# Side-chain variation in a minibinder against a bacterial STAS/SEC14 domain-containing protein

The target, a bacterial STAS/SEC14 domain-containing protein, had the sequence: MIEQLSNFPENVVAIVCKGRVTKADYDAVLAPAVRDALEKHDKIRIYYEIAPDFSGFDPGAMWEDFRVGMEHLTRWERVALVTDAEWIKHTMQFFSFMMPGEMKAFSTAQADQARDWIIAQ

The starting design was a 79-residue minibinder: NEEEEKEKKIRKNLMFLAAAIIIRIAFKKLRRILKRLLRRASSSSRKEIRDLIQFVNFHIAAAEAGIEVEKEEIAEVLQ

Computed backbone of the complex, before any changes:
């Protein structure tokens, strides 16, 4: 499932992935949140956390994440990825060269640092 | 107009379909290389190579799902 977090500025979409994440979760939670934020702001920031009970993405969810990222490639000002999963960090690193904005990976122990970085300025 | 919006949607789907196919091909080639490396790997590097193969397998599966999603959307538009 995907949970949207509160207590972030309006230009930040903050989510936590918990348990199994499906394409339906992206369509119900992430896609609307991104669409609504981009209607109000030219560029937005993403706080993307992987919870300890996370068990995986289905392939459709992962494809949808890639598609949304590429559809709005110039609209991402900052992306903070909070996870201890090395394969997720490697995925981010592989695609980071194509992004004009900033992307940073943080461990779960660095969640406060990730929050401070994503809201700064 | 409706016909222009339909054409724009199809072009977008075709672009992502092509991307999915390219990603699948690239990661399948990488998987072949990693499997060869695993056969020659020392005990100390085998886990790292297996983790990379799992990473690659996951991306291949995502690209395959993407091919199906984009093809289905194109078929729906052309219906």
């Amino acid at each position: 499932m995907i949970e949207q977090l509160s207590n972030f500025p309006e230009n930040v979409v903050a989510i936590v992935c918990k348990g199994r994440v499906t394409k339906a979760d992206y369509d119900a939670v992430l896609a609307p949140a991104v669409r609504d934020a981009l209607e109000k702001h030219d560029k937005i920031r993403i706080y993307y956390e992987i919870a300890p009970d996370f068990s995986g993405f289905d392939p459709g969810a992962m494809w949808e994440d890639f598609r949304v990222g590429m559809e709005h490639l110039t609209r991402w000002e900052r992306v903070a990825l909070v996870t201890d999963a090395e394969w997720i960090k490697h995925t981010m690193q592989f695609f980071s060269f194509m992004m004009p904005g900033e992307m940073k990976a943080f461990s779960t122990a660095q969640a406060d640092q990730a929050r401070d970085w994503i809201i700064a300025q | 107009n409706e016909e222009e919006e339909k054409e724009k949607k199809i072009r977008k789907n075709l672009m992502f379909l092509a991307a999915a196919i390219i990603i699948r091909i690239a990661f399948k080639k990488l998987r072949r290389i990693l499997k060869r490396l695993l056969r020659r790997a020392s005990s100390s590097s085998r886990k790292e190579i297996r983790d990379l193969i799992q990473f690659v397998n996951f991306h291949i599966a995502a690209a395959e799902a993407g091919i199906e999603v984009e093809k289905e959307e194109i078929a729906e538009v052309l219906q």

The site was largely helical, with a hydrophobic surface around target Pro59, Met62, Trp63, Phe66 and Trp87 and a charged edge at target Arg67 and Glu71. Two binder helices lay against it, the first carrying Lys12, Phe16, Ala20 and Ile23, and the second making contacts from Phe55 to Glu70.

Every structure and binding outcome described here was computed rather than measured. Each trial introduced two mutations into the template, meaning the best design so far, and was judged against it. Residues belong to the binder unless assigned to the target.

## Trial 1: arginine at 58, valine at 59

The first variant had arginine in place of Phe58 and valine in place of His59. Both original residues touched target Met62, and Phe58 also met target Phe57.

Computed binding went up, and the variant became the template. Arg58 lay against target Met62 and Trp87, Val59 made no stable contact, and Glu73 gained a salt bridge to target Arg67. Arginine's long chain and flat cationic tip may suit a methionine and tryptophan surface, although neither mutation was tested alone.

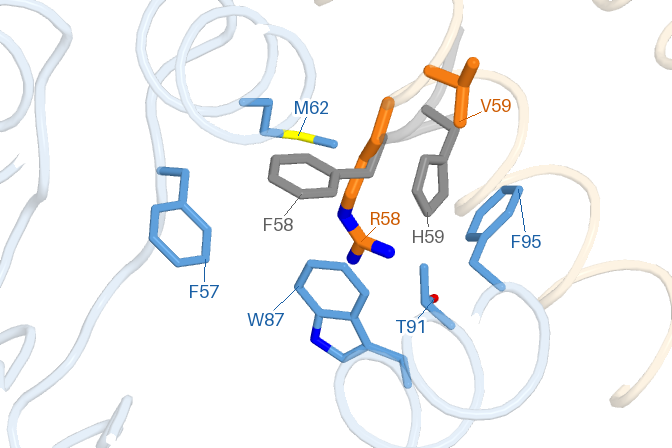
Arginine in place of Phe58 and valine in place of His59, with old side chains gray, new ones orange, and target residues including Phe57, Met62 and Trp87 blue. Each close-up shows one of several predicted models, with close polar atoms joined by dashes; the discussion ignores those that don't recur across predictions.

## Trial 2: glutamine at 13, tyrosine at 73

Glutamine in place of Asn13 was paired with tyrosine in place of Glu73. Asn13 grazed target Arg67, while Glu73 paired with that arginine near the like-charged target Glu64.

Predicted binding was essentially unchanged, and the template stayed. Gln13 remained peripheral, while Tyr73 rested on target Arg67 and hydrogen-bonded to target Glu64, perhaps offsetting the lost salt bridge.

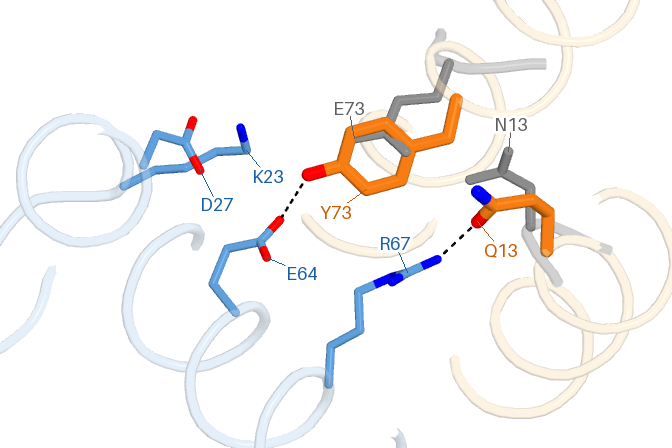
Glutamine in place of Asn13 and tyrosine in place of Glu73, with target Lys23, Asp27, Glu64 and Arg67.

## Trial 3: isoleucine at 55 and 70

Isoleucine stood in place of both Phe55 and Glu70. In the template, Phe55 touched target Thr91, while Glu70 lay against target Trp63, hydrogen-bonded to it and formed a salt bridge with target Arg67.

The variant was predicted to bind worse. Ile55 met target Trp87 and Ile70 still touched target Trp63, but the glutamate's polar bonds were gone, which probably explained the decline.

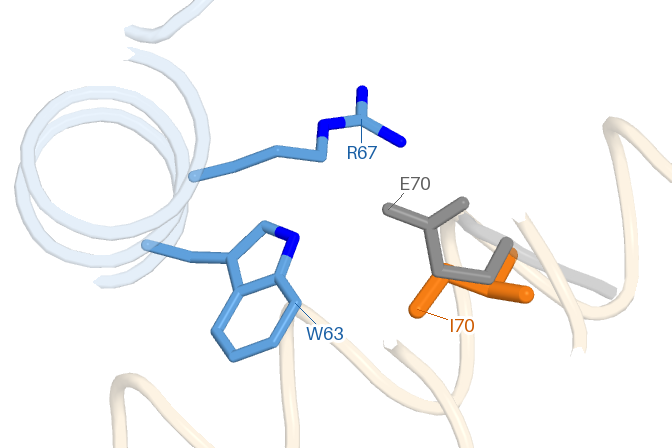
Isoleucine in place of Glu70, beside target Trp63 and Arg67.

## Trial 4: methionine at 20, glutamine at 73

This trial put methionine in place of Ala20, which sat against target Trp63, and glutamine in place of Glu73, a partner of target Arg67.

Computed binding fell sharply, and the binder could not be placed reliably. Methionine may have been too large for the space beside the tryptophan, though its effect was not isolated.

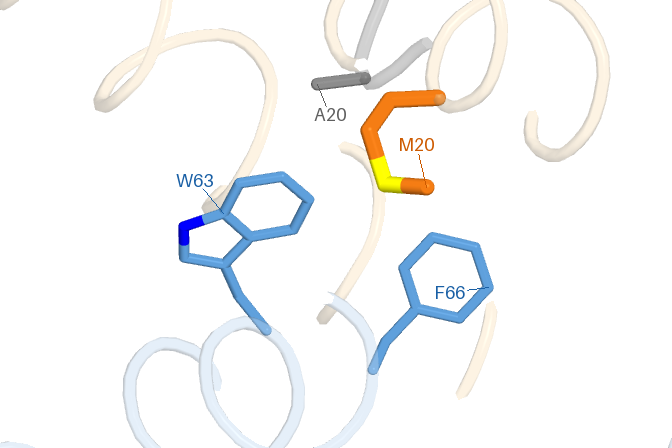
Methionine in place of Ala20, with target Trp63 and Phe66.

## Trial 5: histidine at 12, leucine at 65

Histidine in place of Lys12 accompanied leucine in place of Ala65. The lysine formed a salt bridge with target Glu71, and the alanine rested on target Pro59.

Much worse binding was predicted. Both new residues touched the same partners, but the salt bridge disappeared, as did a contact between Val69 and target Lys23. Lost charge and added bulk could each have contributed.

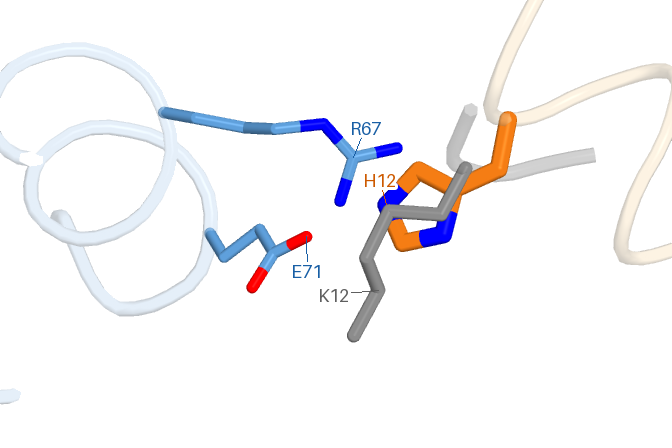
Histidine in place of Lys12, near target Arg67 and Glu71.

## Trial 6: leucine at 23, tyrosine at 62

The next mutations were leucine in place of Ile23, which contacted target Phe66, and tyrosine in place of Ala62, which contacted target Met62.

Computed binding dropped steeply. Tyr62 touched target Pro59 and Met62, but Arg58 left that methionine and Leu23 had no stable partner. Although Phe27 and Phe55 reached target Phe94, the bulky tyrosine plausibly disturbed the close fit of the second helix.

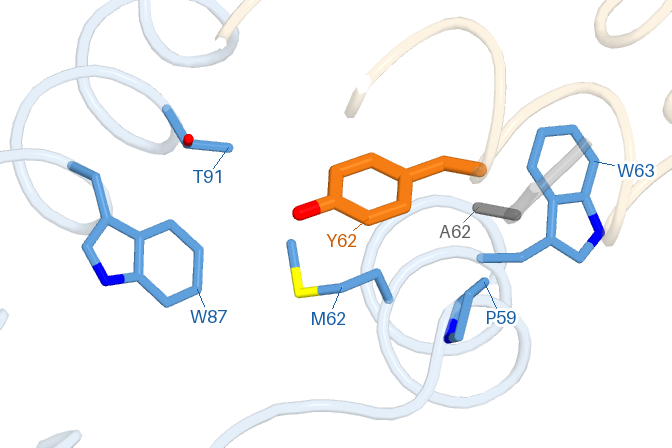
Tyrosine in place of Ala62, among target residues including Pro59, Met62 and Trp63.

## Trial 7: glutamate at 16, tyrosine at 58

Glutamate in place of Phe16 came with tyrosine in place of Arg58. Phe16 spanned target Trp63, Arg67, Met70 and Glu71, and Arg58 touched target Met62 and Trp87.

The pair lowered computed binding. The binder shifted, with Tyr58 meeting target Phe57 and Met62 and hydrogen-bonding to target Asp65, while Glu70 lost its salt bridge. Glu16 touched target Arg67 but approached target Glu71, suggesting that repulsion compounded the loss of the ring.

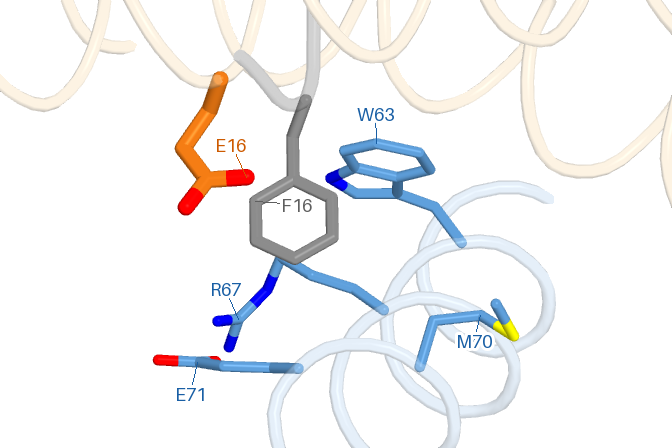
Glutamate in place of Phe16, with target Trp63, Arg67, Met70 and Glu71.

## Trial 8: glycine at 61, leucine at 70

This variant carried glycine in place of Ala61, a neighbor of target Pro59, and leucine in place of Glu70, the partner of target Trp63 and Arg67.

It was predicted to bind worse. Gly61 scarcely reached the proline, and Leu70 kept only nonpolar contact with the tryptophan. As in trial 3, a hydrocarbon seemed a poor substitute for the carboxylate, though glycine may also have loosened the helix.

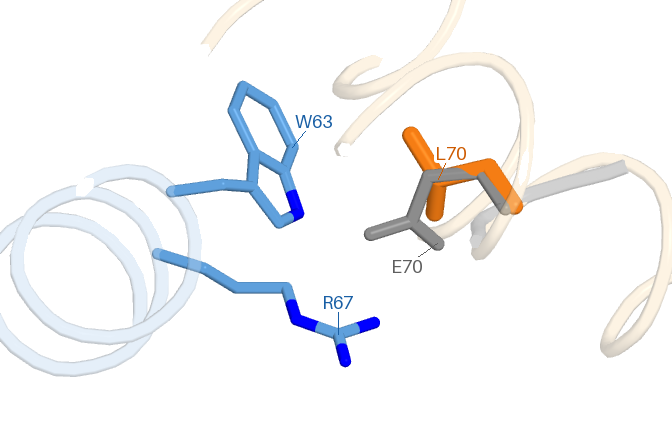
Leucine in place of Glu70, beside target Trp63 and Arg67.

## Trial 9: leucine at 65, arginine at 70

Leucine in place of Ala65, which faced target Pro59, was combined with arginine in place of Glu70, which bonded to target Trp63 and Arg67.

Computed binding went far down, leaving no dependable model of the complex. Crowding at the proline would fit trial 5, and a positive charge facing target Arg67 may have added repulsion.

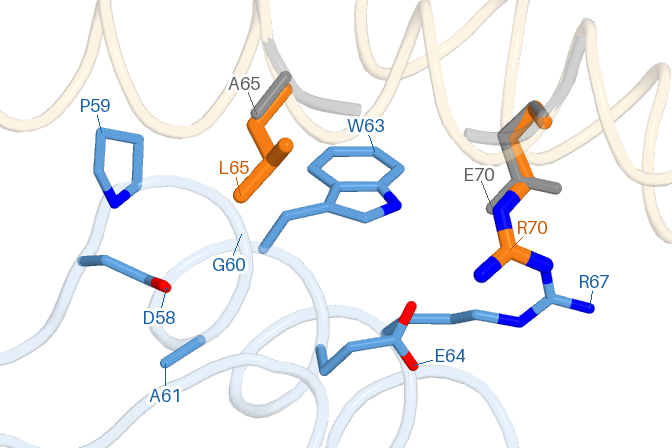
Leucine in place of Ala65 and arginine in place of Glu70, overlaid on the template's pose near target Pro59, Trp63 and Arg67.

## Trial 10: leucine at 16, methionine at 19

The first helix received leucine in place of Phe16 and methionine in place of Ala19. Phe16 covered target Trp63, Arg67, Met70 and Glu71, whereas Ala19 had no consistent partner.

The prediction was for worse binding. Leu16 retained only target Trp63 and Arg67. Met19 reached target Phe66 and Met70, apparently without making up for the missing ring.

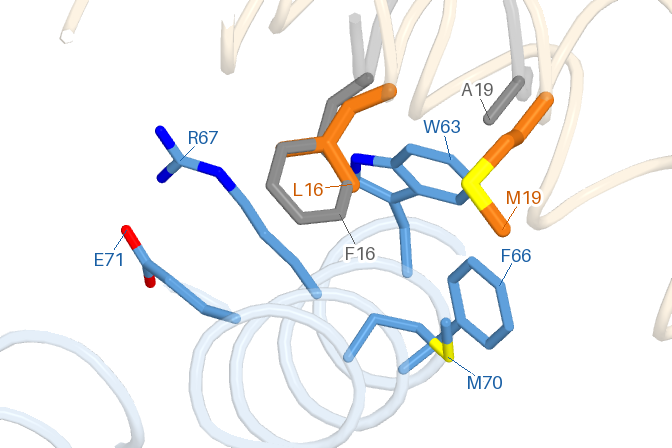
Leucine in place of Phe16 and methionine in place of Ala19, with target Trp63, Phe66, Arg67, Met70 and Glu71.

## Trial 11: leucine at 23, lysine at 73

Leucine in place of Ile23, at target Phe66, was tried with lysine in place of Glu73, which lay near target Glu64 and paired with target Arg67.

Computed binding held about level, so the template was kept. Leu23 preserved the phenylalanine contact, and Lys73 formed a salt bridge with target Glu64 while lying against target Arg67. Either charge at position 73 thus appeared to meet both attraction and repulsion.

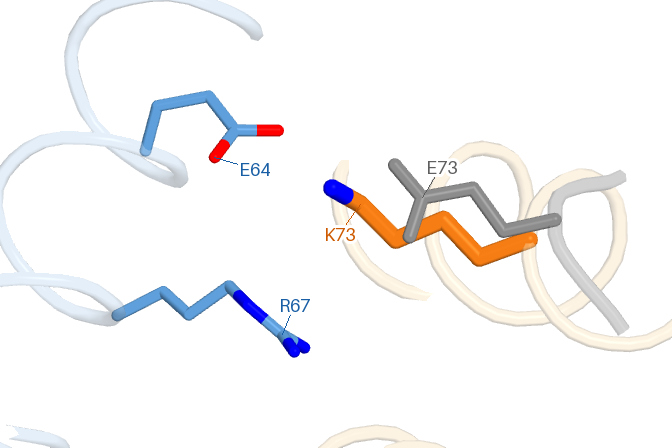
Lysine in place of Glu73, with target Glu64 and Arg67.

## Trial 12: proline at 55, glutamate at 75

The second helix received proline in place of Phe55, which touched target Thr91, and glutamate in place of Ala75, which had no regular contact.

The variant was predicted to bind far worse, and its position on the target was uncertain. Proline lacks the amide hydrogen needed within a helix, so backbone distortion was a plausible cause.

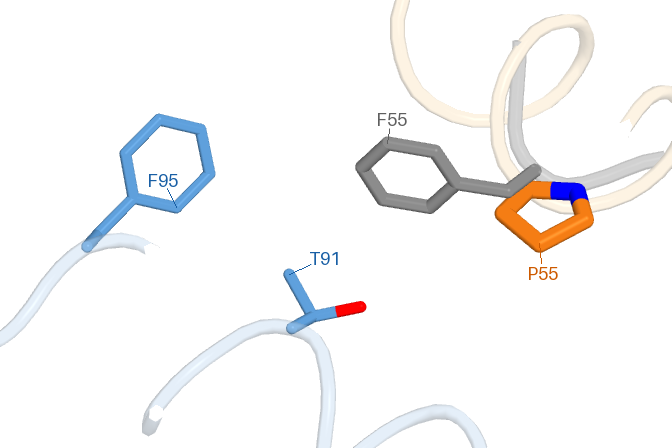
Proline in place of Phe55, overlaid on the template's pose beside target Thr91 and Phe95.

## Trial 13: proline at 16, glutamine at 69

Proline in place of Phe16 was paired with glutamine in place of Val69. The ring occupied the patch around target Trp63 and Met70, and the valine touched target Lys23.

A large fall in computed binding followed. Gln69 kept the lysine contact, but Pro16 only brushed target Trp63 and Arg67, and Lys12 and Glu73 lost their salt bridges. Proline probably both removed an anchor and strained the first helix.

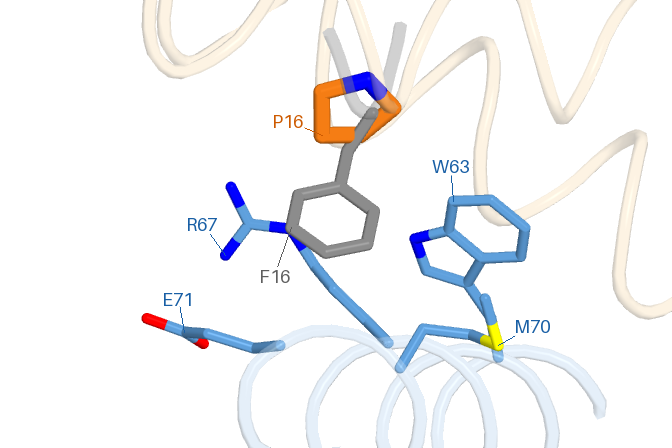
Proline in place of Phe16, with target Trp63, Arg67, Met70 and Glu71.

## Trial 14: isoleucine at 16, glutamine at 73

Here isoleucine stood in place of Phe16 and glutamine in place of Glu73. Both original residues engaged target Arg67, the ring as part of its broader patch.

Computed binding went down markedly, with no trustworthy arrangement of the complex. Since position 73 had tolerated other mutations, suspicion fell mainly on isoleucine, which lacks a flat aromatic face.

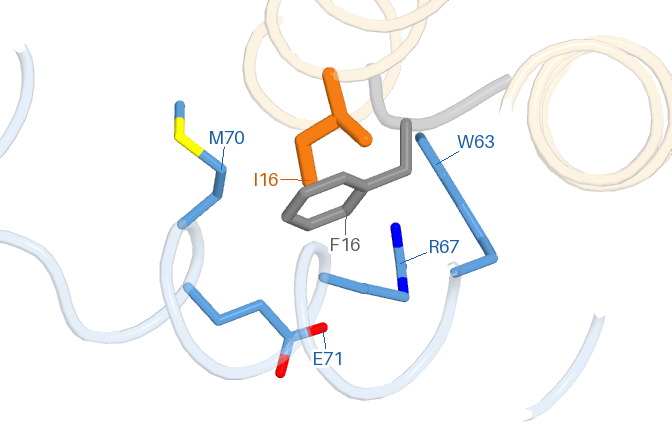
Isoleucine in place of Phe16, with target Trp63, Arg67, Met70 and Glu71.

## Trial 15: leucine at 23, threonine at 55

Leucine in place of Ile23 was combined with threonine in place of Phe55. The original residues touched target Phe66 and Thr91, respectively.

This design was predicted to bind better and became the template. Leu23 contacted target Phe66 and Phe95, Phe27 gained target Phe94 and Phe95, and Thr55 only skimmed target Trp87 and Thr91. Leu23 had brought no gain in earlier pairings, so the smaller residue at 55 may have helped the first helix settle against these aromatic rings.

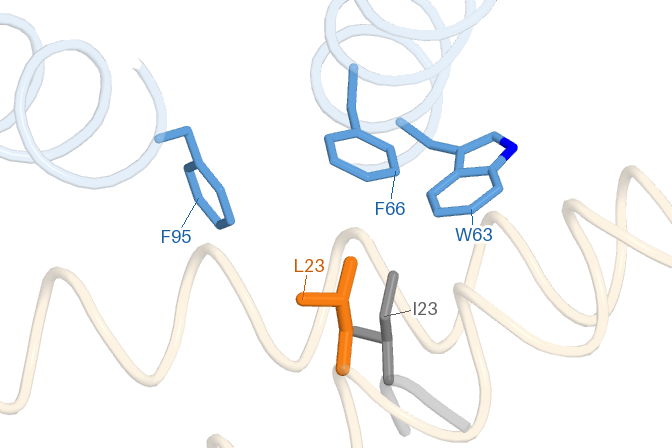
Leucine in place of Ile23, with target Trp63, Phe66 and Phe95.

## Trial 16: methionine at 19, glutamate at 69

The new template received methionine in place of Ala19, which lacked a stable contact, and glutamate in place of Val69, which now touched target Lys23 and Trp63.

Computed binding rose, and both mutations were carried forward. Met19 lay against target Phe66, Glu69 formed a salt bridge with target Lys23, and Glu70 added packing against target Arg67. Either mutation could have helped, and unlike in trial 10, the methionine had Phe16 alongside it.

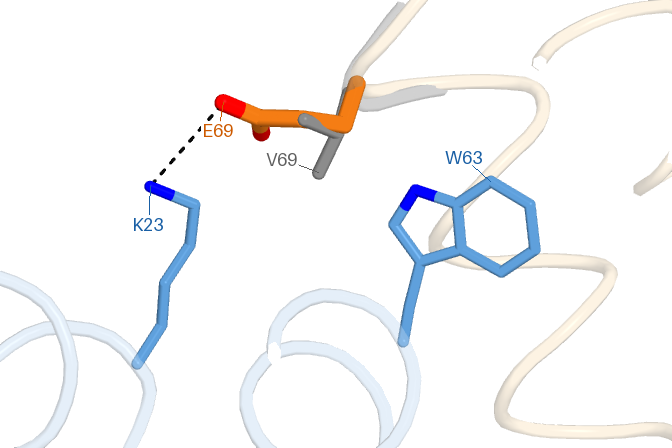
Glutamate in place of Val69, near target Lys23 and Trp63.

## Trial 17: valine at 63, alanine at 66

Valine in place of Ala63 and alanine in place of Gly66 enlarged two residues that lightly touched target Trp63.

Binding was predicted to be much worse, and no reliable placement emerged. With no contacts to inspect, crowding of the tryptophan by either mutation remained only an inference.

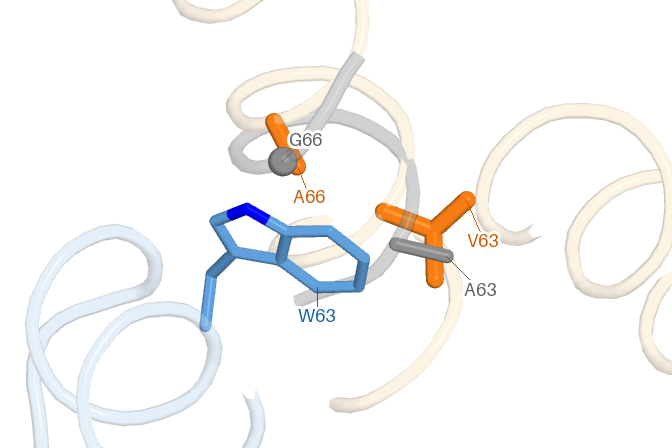
Valine in place of Ala63 and alanine in place of Gly66, beside target Trp63.

## The resulting design and the preferences of the site

The best design came from trial 16 and was predicted to bind far better than the start. It carried Met19, Leu23, Thr55, Arg58, Val59 and Glu69: NEEEEKEKKIRKNLMFLAMAIILRIAFKKLRRILKRLLRRASSSSRKEIRDLIQTVNRVIAAAEAGIEEEKEEIAEVLQ

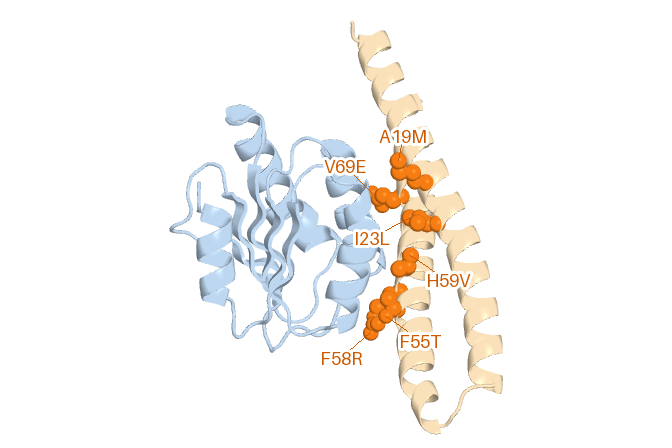
The final complex, with the target pale blue, the binder pale orange and side chains differing from the start as orange spheres.

On the first helix, the predictions favored phenylalanine at 16, spanning target Trp63, Arg67, Met70 and Glu71, and hydrophobic residues at 19, 23 and 27 to cover target Phe66, Phe94 and Phe95. On the second, they favored arginine at 58 against target Met62 and Trp87, while position 55 needed no ring. Complementary charges bordered this core: Lys12 for target Glu71, Glu69 for target Lys23, and Glu70 for target Arg67, with a hydrogen bond to target Trp63. Position 73 was more permissive.

The predictions also favored small residues where the helices approached the target closely, namely alanine at 20, 61, 62, 63 and 65 and glycine at 66. As far as paired mutations could show, they disfavored added bulk on these surfaces, proline within either helix, and loss of the ring at 16 or the carboxylate at 70.